User: The target is a 2Fe-2S ferredoxin-type domain-containing protein from Pseudobdellovibrionaceae.

Target sequence: MVSSKRLQIKGFFSALEITAGDNLLDTLNANNVGIYQSCGANGSCTTCRVFILKGLENCSPRTEIEAERADERGFEDNERLACQTQVFGDIEIEIVNLEIE

Starting antibody Fv, numbered sequentially along each chain: VH: QVQLQQPGAELVKPGASVKLSCKASGYLSDYDYIHWVKQRPGRGLEWIGRIYVSSRLIKYNEKFKSKATLTVDKPSSTAYMQLSSLTSEDSAVYYCARERFGIGSSEYYWGQGTTLTVSS VL: QAVVTQESALTTSPGETVTLTCRSSTGALIKRYAVNWVQEKPDHLFTGLIGGTTYRIPGVPARFSGSLIGDKAALTITGAQTEDEAIYFCALDTPLRMVFGGGTKLTVL

All structures and binding outcomes here are computed predictions, not experimental measurements.

What happens with light-chain R32->W and L96->R together?

Reply: The design ranks lower. In the parent, R32 in CDR-L1 lies against target F12 and hydrogen-bonds to the backbone of F13 and N32, while L96 in CDR-L3 meets target L98 and I100. The variant cannot be placed reliably on the target, and neither substitution can be blamed alone.

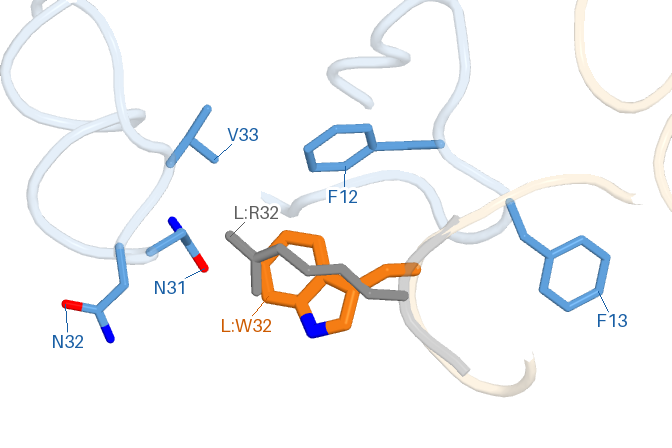
Light-chain R32->W near target F12, F13 and N32, with the old side chain gray, the new one orange and target residues blue. Throughout, dashed lines are the polar contacts of just the one model drawn; only those that persist from model to model count as bonds in the text.

User: What about heavy-chain K59->M with light-chain R32->N?

Reply: This pair is predicted to be harmful. K59 in CDR-H2 hydrogen-bonds to the backbone of target I95 and V96, which methionine's side chain cannot do. Asparagine lacks arginine's reach and charge. Either loss could matter, but no dependable model of the complex emerges.

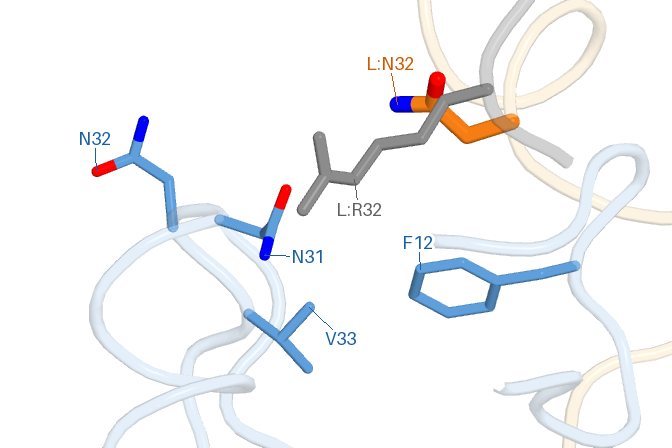
Light-chain R32->N near target F12, N31, N32 and V33.

User: And light-chain T53->W with T94->L?

Reply: It ranks below the parent. T53 in CDR-L2 touches target F13, and T94 in CDR-L3 touches target I100. Larger hydrophobic residues might crowd these spots, though the binding arrangement is too uncertain to tell.

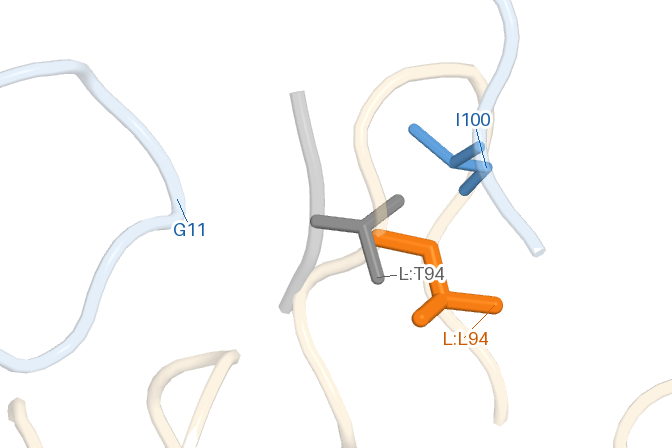
Light-chain T94->L laid onto the parent's pose, near target G11 and I100.

User: How does heavy-chain Y33->D fare alone?

Reply: The prediction is that it is harmful, and the complex loses any convincing fit. This CDR-H1 tyrosine rests against target K10 and E94 and hydrogen-bonds to E94. Aspartate removes the ring and brings a negative charge toward that glutamate, which probably outweighs any attraction to K10.

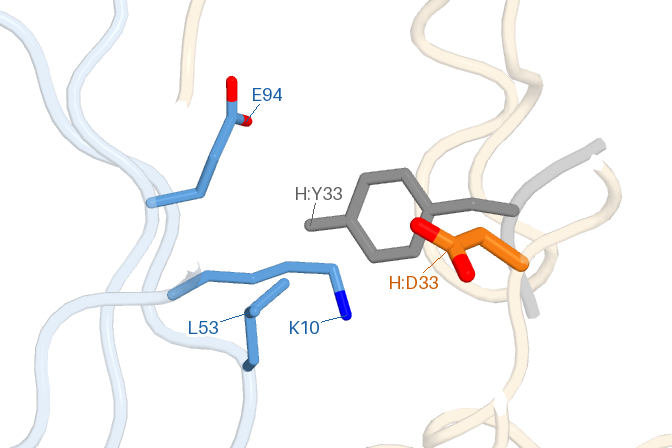
Heavy-chain Y33->D near target K10, L53 and E94.

User: What does heavy-chain Y52->F do?

Reply: It is predicted to be harmless, ranking about level with the parent, which stays. In CDR-H2, tyrosine sits against target F51 and L53, and phenylalanine retains only L53. The hydroxyl appears dispensable in this parent.

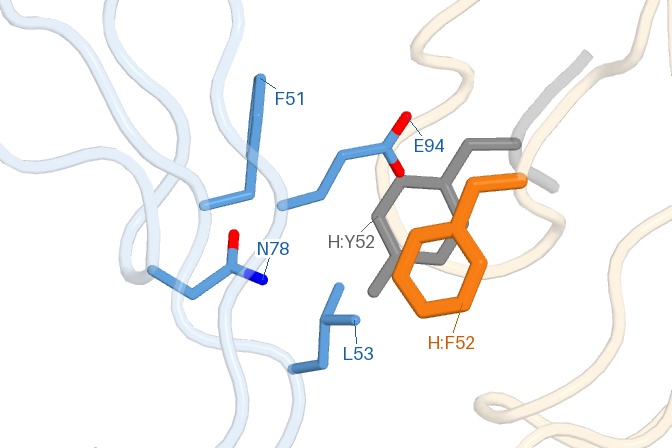
Heavy-chain Y52->F near target F51 and L53.

User: And light-chain G52->D?

Reply: That ranks lower, with no trustworthy placement on the target. This CDR-L2 glycine only grazes target F13, so lost contacts don't explain the result. The loop may need glycine's flexibility, or may lack room for a charged side chain.

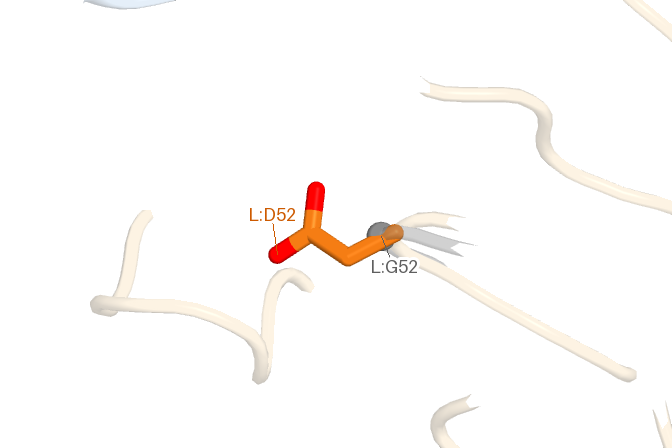
Close-up of light-chain G52->D, with no target residue near enough to draw.

User: What about heavy-chain S55->V?

Reply: This substitution is predicted to be helpful, and the design becomes the parent. In CDR-H2, serine touches target F51, while valine reaches both F51 and E76. Its methyl groups plausibly suit the aromatic ring better than a hydroxyl does.

Neighbours shift too. Heavy-chain K59 gains a salt bridge to target E94 but loses its bond to V96, heavy-chain Y52 leaves F51, and light-chain Y33 leaves I100.

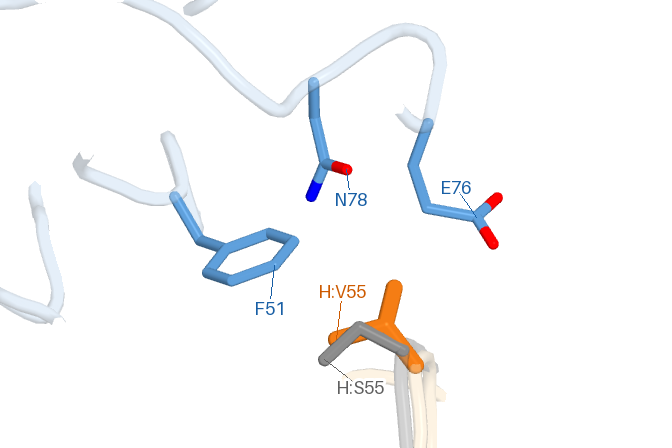
Heavy-chain S55->V near target F51, E76 and N78.

User: How about heavy-chain L57->I with light-chain D93->E?

Reply: The design ranks higher, so both are carried forward. Isoleucine in CDR-H2 keeps leucine's contacts with target F51 and E94. In CDR-L3, glutamate preserves aspartate's salt bridge to target K10 and also touches G11. Heavy-chain R50 settles against K10, although heavy-chain I103 loses a backbone hydrogen bond to target E92. Glutamate's extra reach may help, but the two effects cannot be separated.

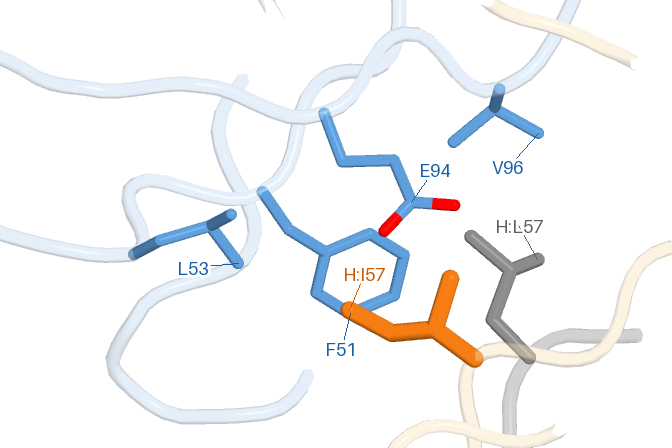
Heavy-chain L57->I near target F51, L53, E94 and V96.

User: What happens with heavy-chain G104->D?

Reply: It ranks above the parent and replaces it. This CDR-H3 glycine has no lasting contact with the target. Aspartate forms a salt bridge with target R6, bonds to Q8 through its own backbone, and hydrogen-bonds to the backbone of A15.

These links seem to anchor the loop, as heavy-chain F101 now meets target Q8 and heavy-chain I103 meets R6 and D90. Heavy-chain K59 gives up its contacts with target I95 and V96.

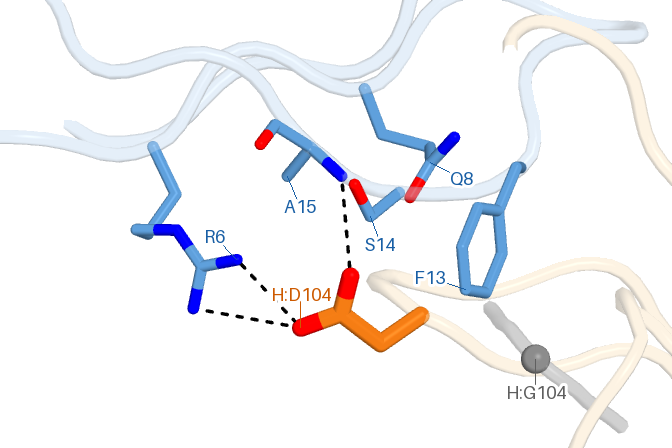
Heavy-chain G104->D near target R6, Q8 and A15.

User: And heavy-chain D104->L at that same position?

Reply: Leucine is predicted to be harmful, so aspartate stays. The salt bridge and hydrogen bonds disappear, leaving only glancing contact with target R6, Q8, F13 and A15. The new contacts of heavy-chain F101 and I103 go too. Since aspartate outranks both glycine and the similarly sized leucine, its charge and hydrogen bonding probably matter more than filling space.

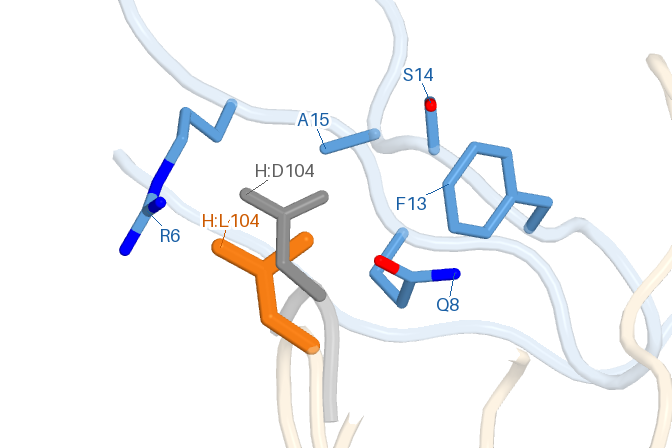
Heavy-chain D104->L near target R6, Q8 and A15.

User: What about heavy-chain Y31->T?

Reply: The ranking hardly moves, and the parent is kept. This CDR-H1 tyrosine leans on target K54, whereas threonine merely brushes L53. The K54 contact may contribute little, or small gains elsewhere, such as heavy-chain Y33 against target E94, may offset it.

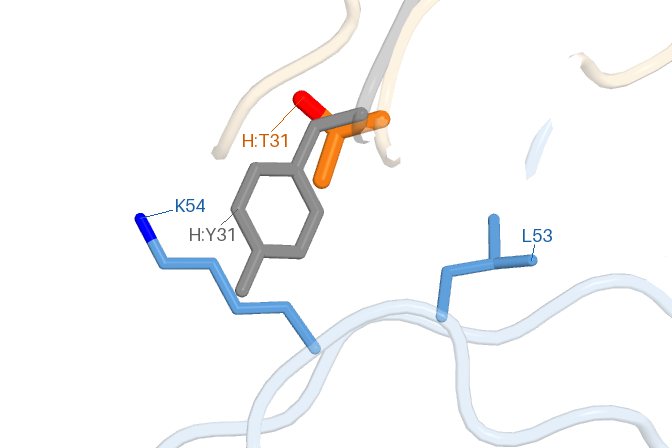
Heavy-chain Y31->T near target L53 and K54.

User: And heavy-chain Y31->S with light-chain L96->N?

Reply: Together they are predicted to be harmless, though not adopted. Serine scarcely reaches target K54, and asparagine largely gives up leucine's contact with target L98. Heavy-chain K59 also loses its salt bridge to target E94. None of these contacts looks essential here.

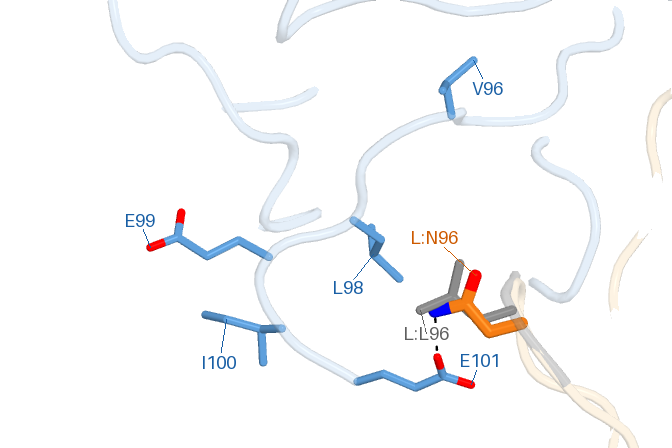
Light-chain L96->N near target L98, I100 and E101.

User: How does heavy-chain R50->L with light-chain T94->N do?

Reply: It ranks far lower. R50 in CDR-H2 forms a salt bridge with target E94 and lies against K10 despite their like charges. Leucine loses the bridge and hardly meets K10. Asparagine touches target I100, where threonine only skimmed K10 and G11. Heavy-chain D104 also loses its hydrogen bonds to target Q8 and A15.

Removing the like charge evidently doesn't rescue the design. The lost E94 bridge is a likely cause, though neither substitution is tested alone.

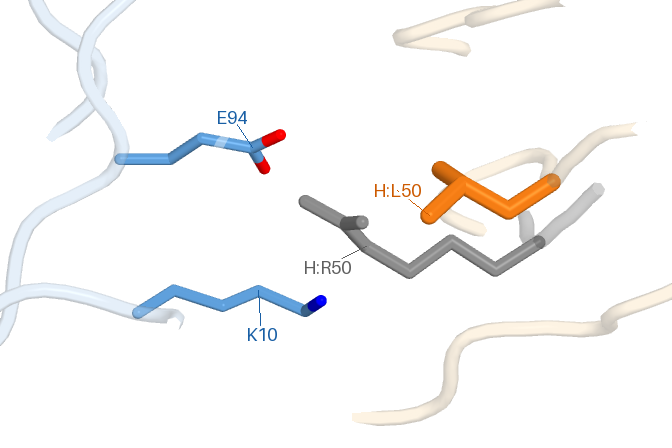
Heavy-chain R50->L near target K10 and E94.

User: What does light-chain K31->T do?

Reply: It is predicted to be neutral, leaving the parent in place. Both residues make only faint contact with target F13, so this CDR-L1 side chain seems peripheral. Light-chain R97 gains a salt bridge to target E101 and light-chain R32 loses a bond to N31, with no net benefit.

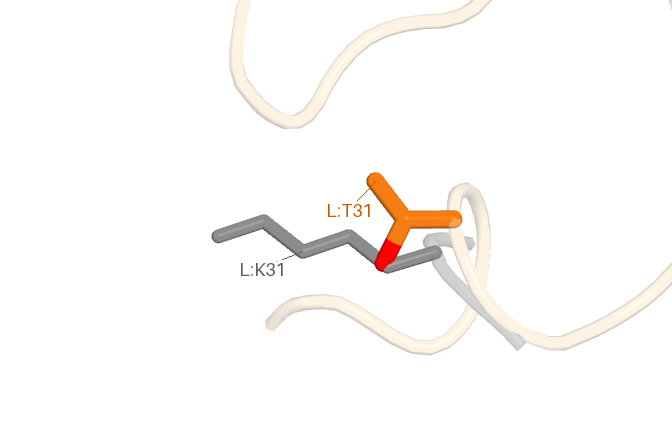
Close-up of light-chain K31->T, with no target residue near enough to draw.

User: What about heavy-chain R56->N with light-chain L96->R?

Reply: The design ranks about the same and is not carried forward. In CDR-H2, R56 just grazes target E76, and asparagine makes no lasting contact. R96 trades leucine's packing against target L98 for a hydrogen bond to its backbone, and touches E101. Light-chain T94 and R97 also engage E101.

This tolerance of R96 points toward light-chain R32->W as the trouble in the first design, although the parents differ.

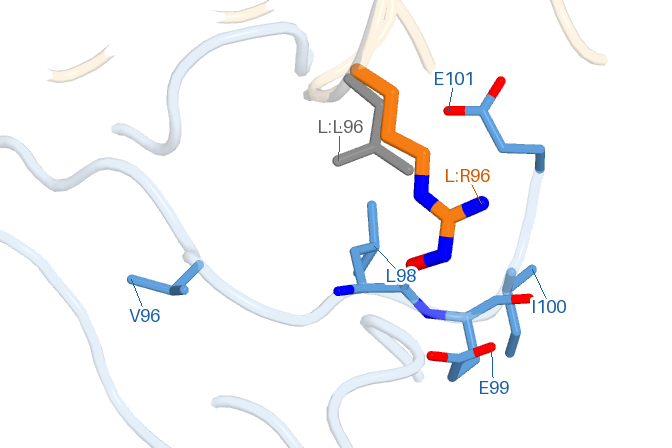
Light-chain L96->R near target L98, I100 and E101.

User: And light-chain P95->H?

Reply: Histidine is predicted to be harmful. This CDR-L3 proline nestles against target F12, L98 and I100. Histidine keeps L98 and reaches E101, but loses F12 and I100. Proline's compact nonpolar ring probably suits this hydrophobic patch better, and may also hold the loop's shape.

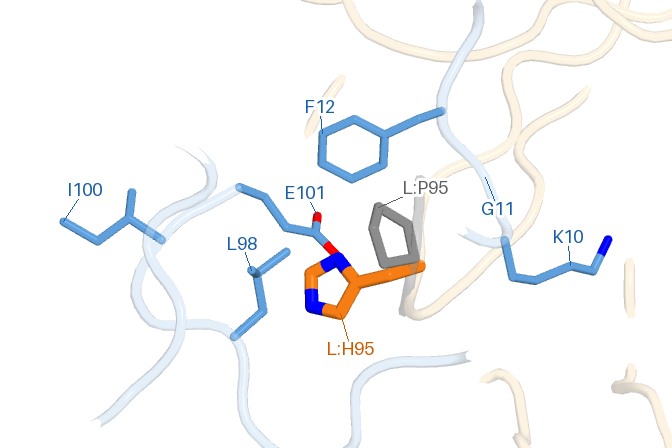
Light-chain P95->H near target F12, L98, I100 and E101.

User: What about heavy-chain S105->T?

Reply: It comes out level with the parent, which is retained. Neither residue at this CDR-H3 position makes sustained contact with the target, so the added methyl group seems to have nothing to engage.

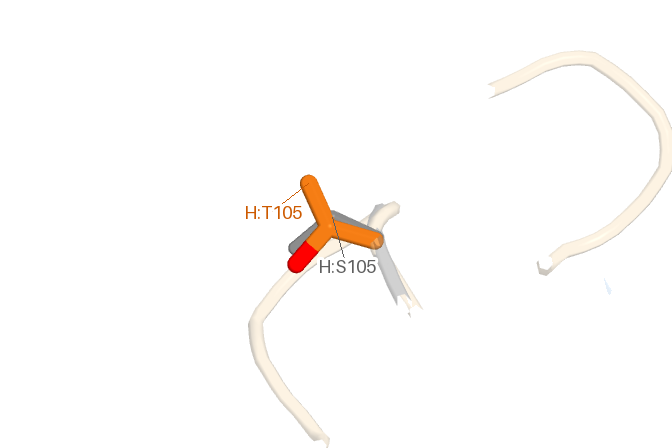
Close-up of heavy-chain S105->T, with no target residue near enough to draw.

User: Which design is best overall?

Reply: The one carrying heavy-chain S55->V, L57->I and G104->D with light-chain D93->E. It ranks far higher than the start, and its predicted interface is moderately confident.

Final sequence: VH: QVQLQQPGAELVKPGASVKLSCKASGYLSDYDYIHWVKQRPGRGLEWIGRIYVSVRIIKYNEKFKSKATLTVDKPSSTAYMQLSSLTSEDSAVYYCARERFGIDSSEYYWGQGTTLTVSS VL: QAVVTQESALTTSPGETVTLTCRSSTGALIKRYAVNWVQEKPDHLFTGLIGGTTYRIPGVPARFSGSLIGDKAALTITGAQTEDEAIYFCALETPLRMVFGGGTKLTVL

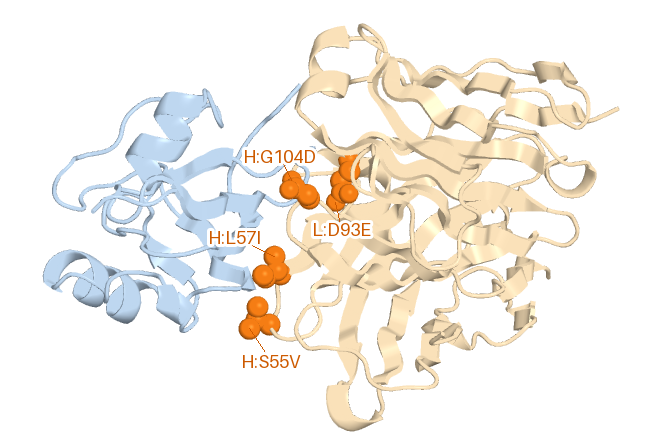
The final complex, with the target pale blue, the binder pale orange and side chains that differ from the start as orange spheres.

User: What does this target want from a binder?

Reply: The predictions favor complementary charges at target K10, E94 and R6. K10 pairs with acidic heavy-chain E99 and light-chain E93. E94 takes a basic partner in heavy-chain R50, supported by K59, and a hydrogen bond from heavy-chain Y33. R6 pairs with heavy-chain D104, the best-supported choice, since it outranks two alternatives in single substitutions.

Nonpolar contacts surround these. Heavy-chain I57 covers target F51, while heavy-chain Y52 and F101 cover L53. Valine is favored over serine at heavy-chain 55, although its contacts are not prominent in the final model. Light-chain P95 fits target F12, L98 and I100, and light-chain R32 and A34 bond backbone to backbone with target F13 and G11. Heavy-chain 31, 56 and 105 and light-chain 31 and 96 tolerate the changes tried.

The predictions argue against aspartate at heavy-chain 33 or light-chain 52, leucine at heavy-chain 104 and histidine at light-chain 95. On the weaker evidence of paired substitutions, they also discourage replacing heavy-chain R50 or light-chain R32, or enlarging light-chain T53 and T94 together.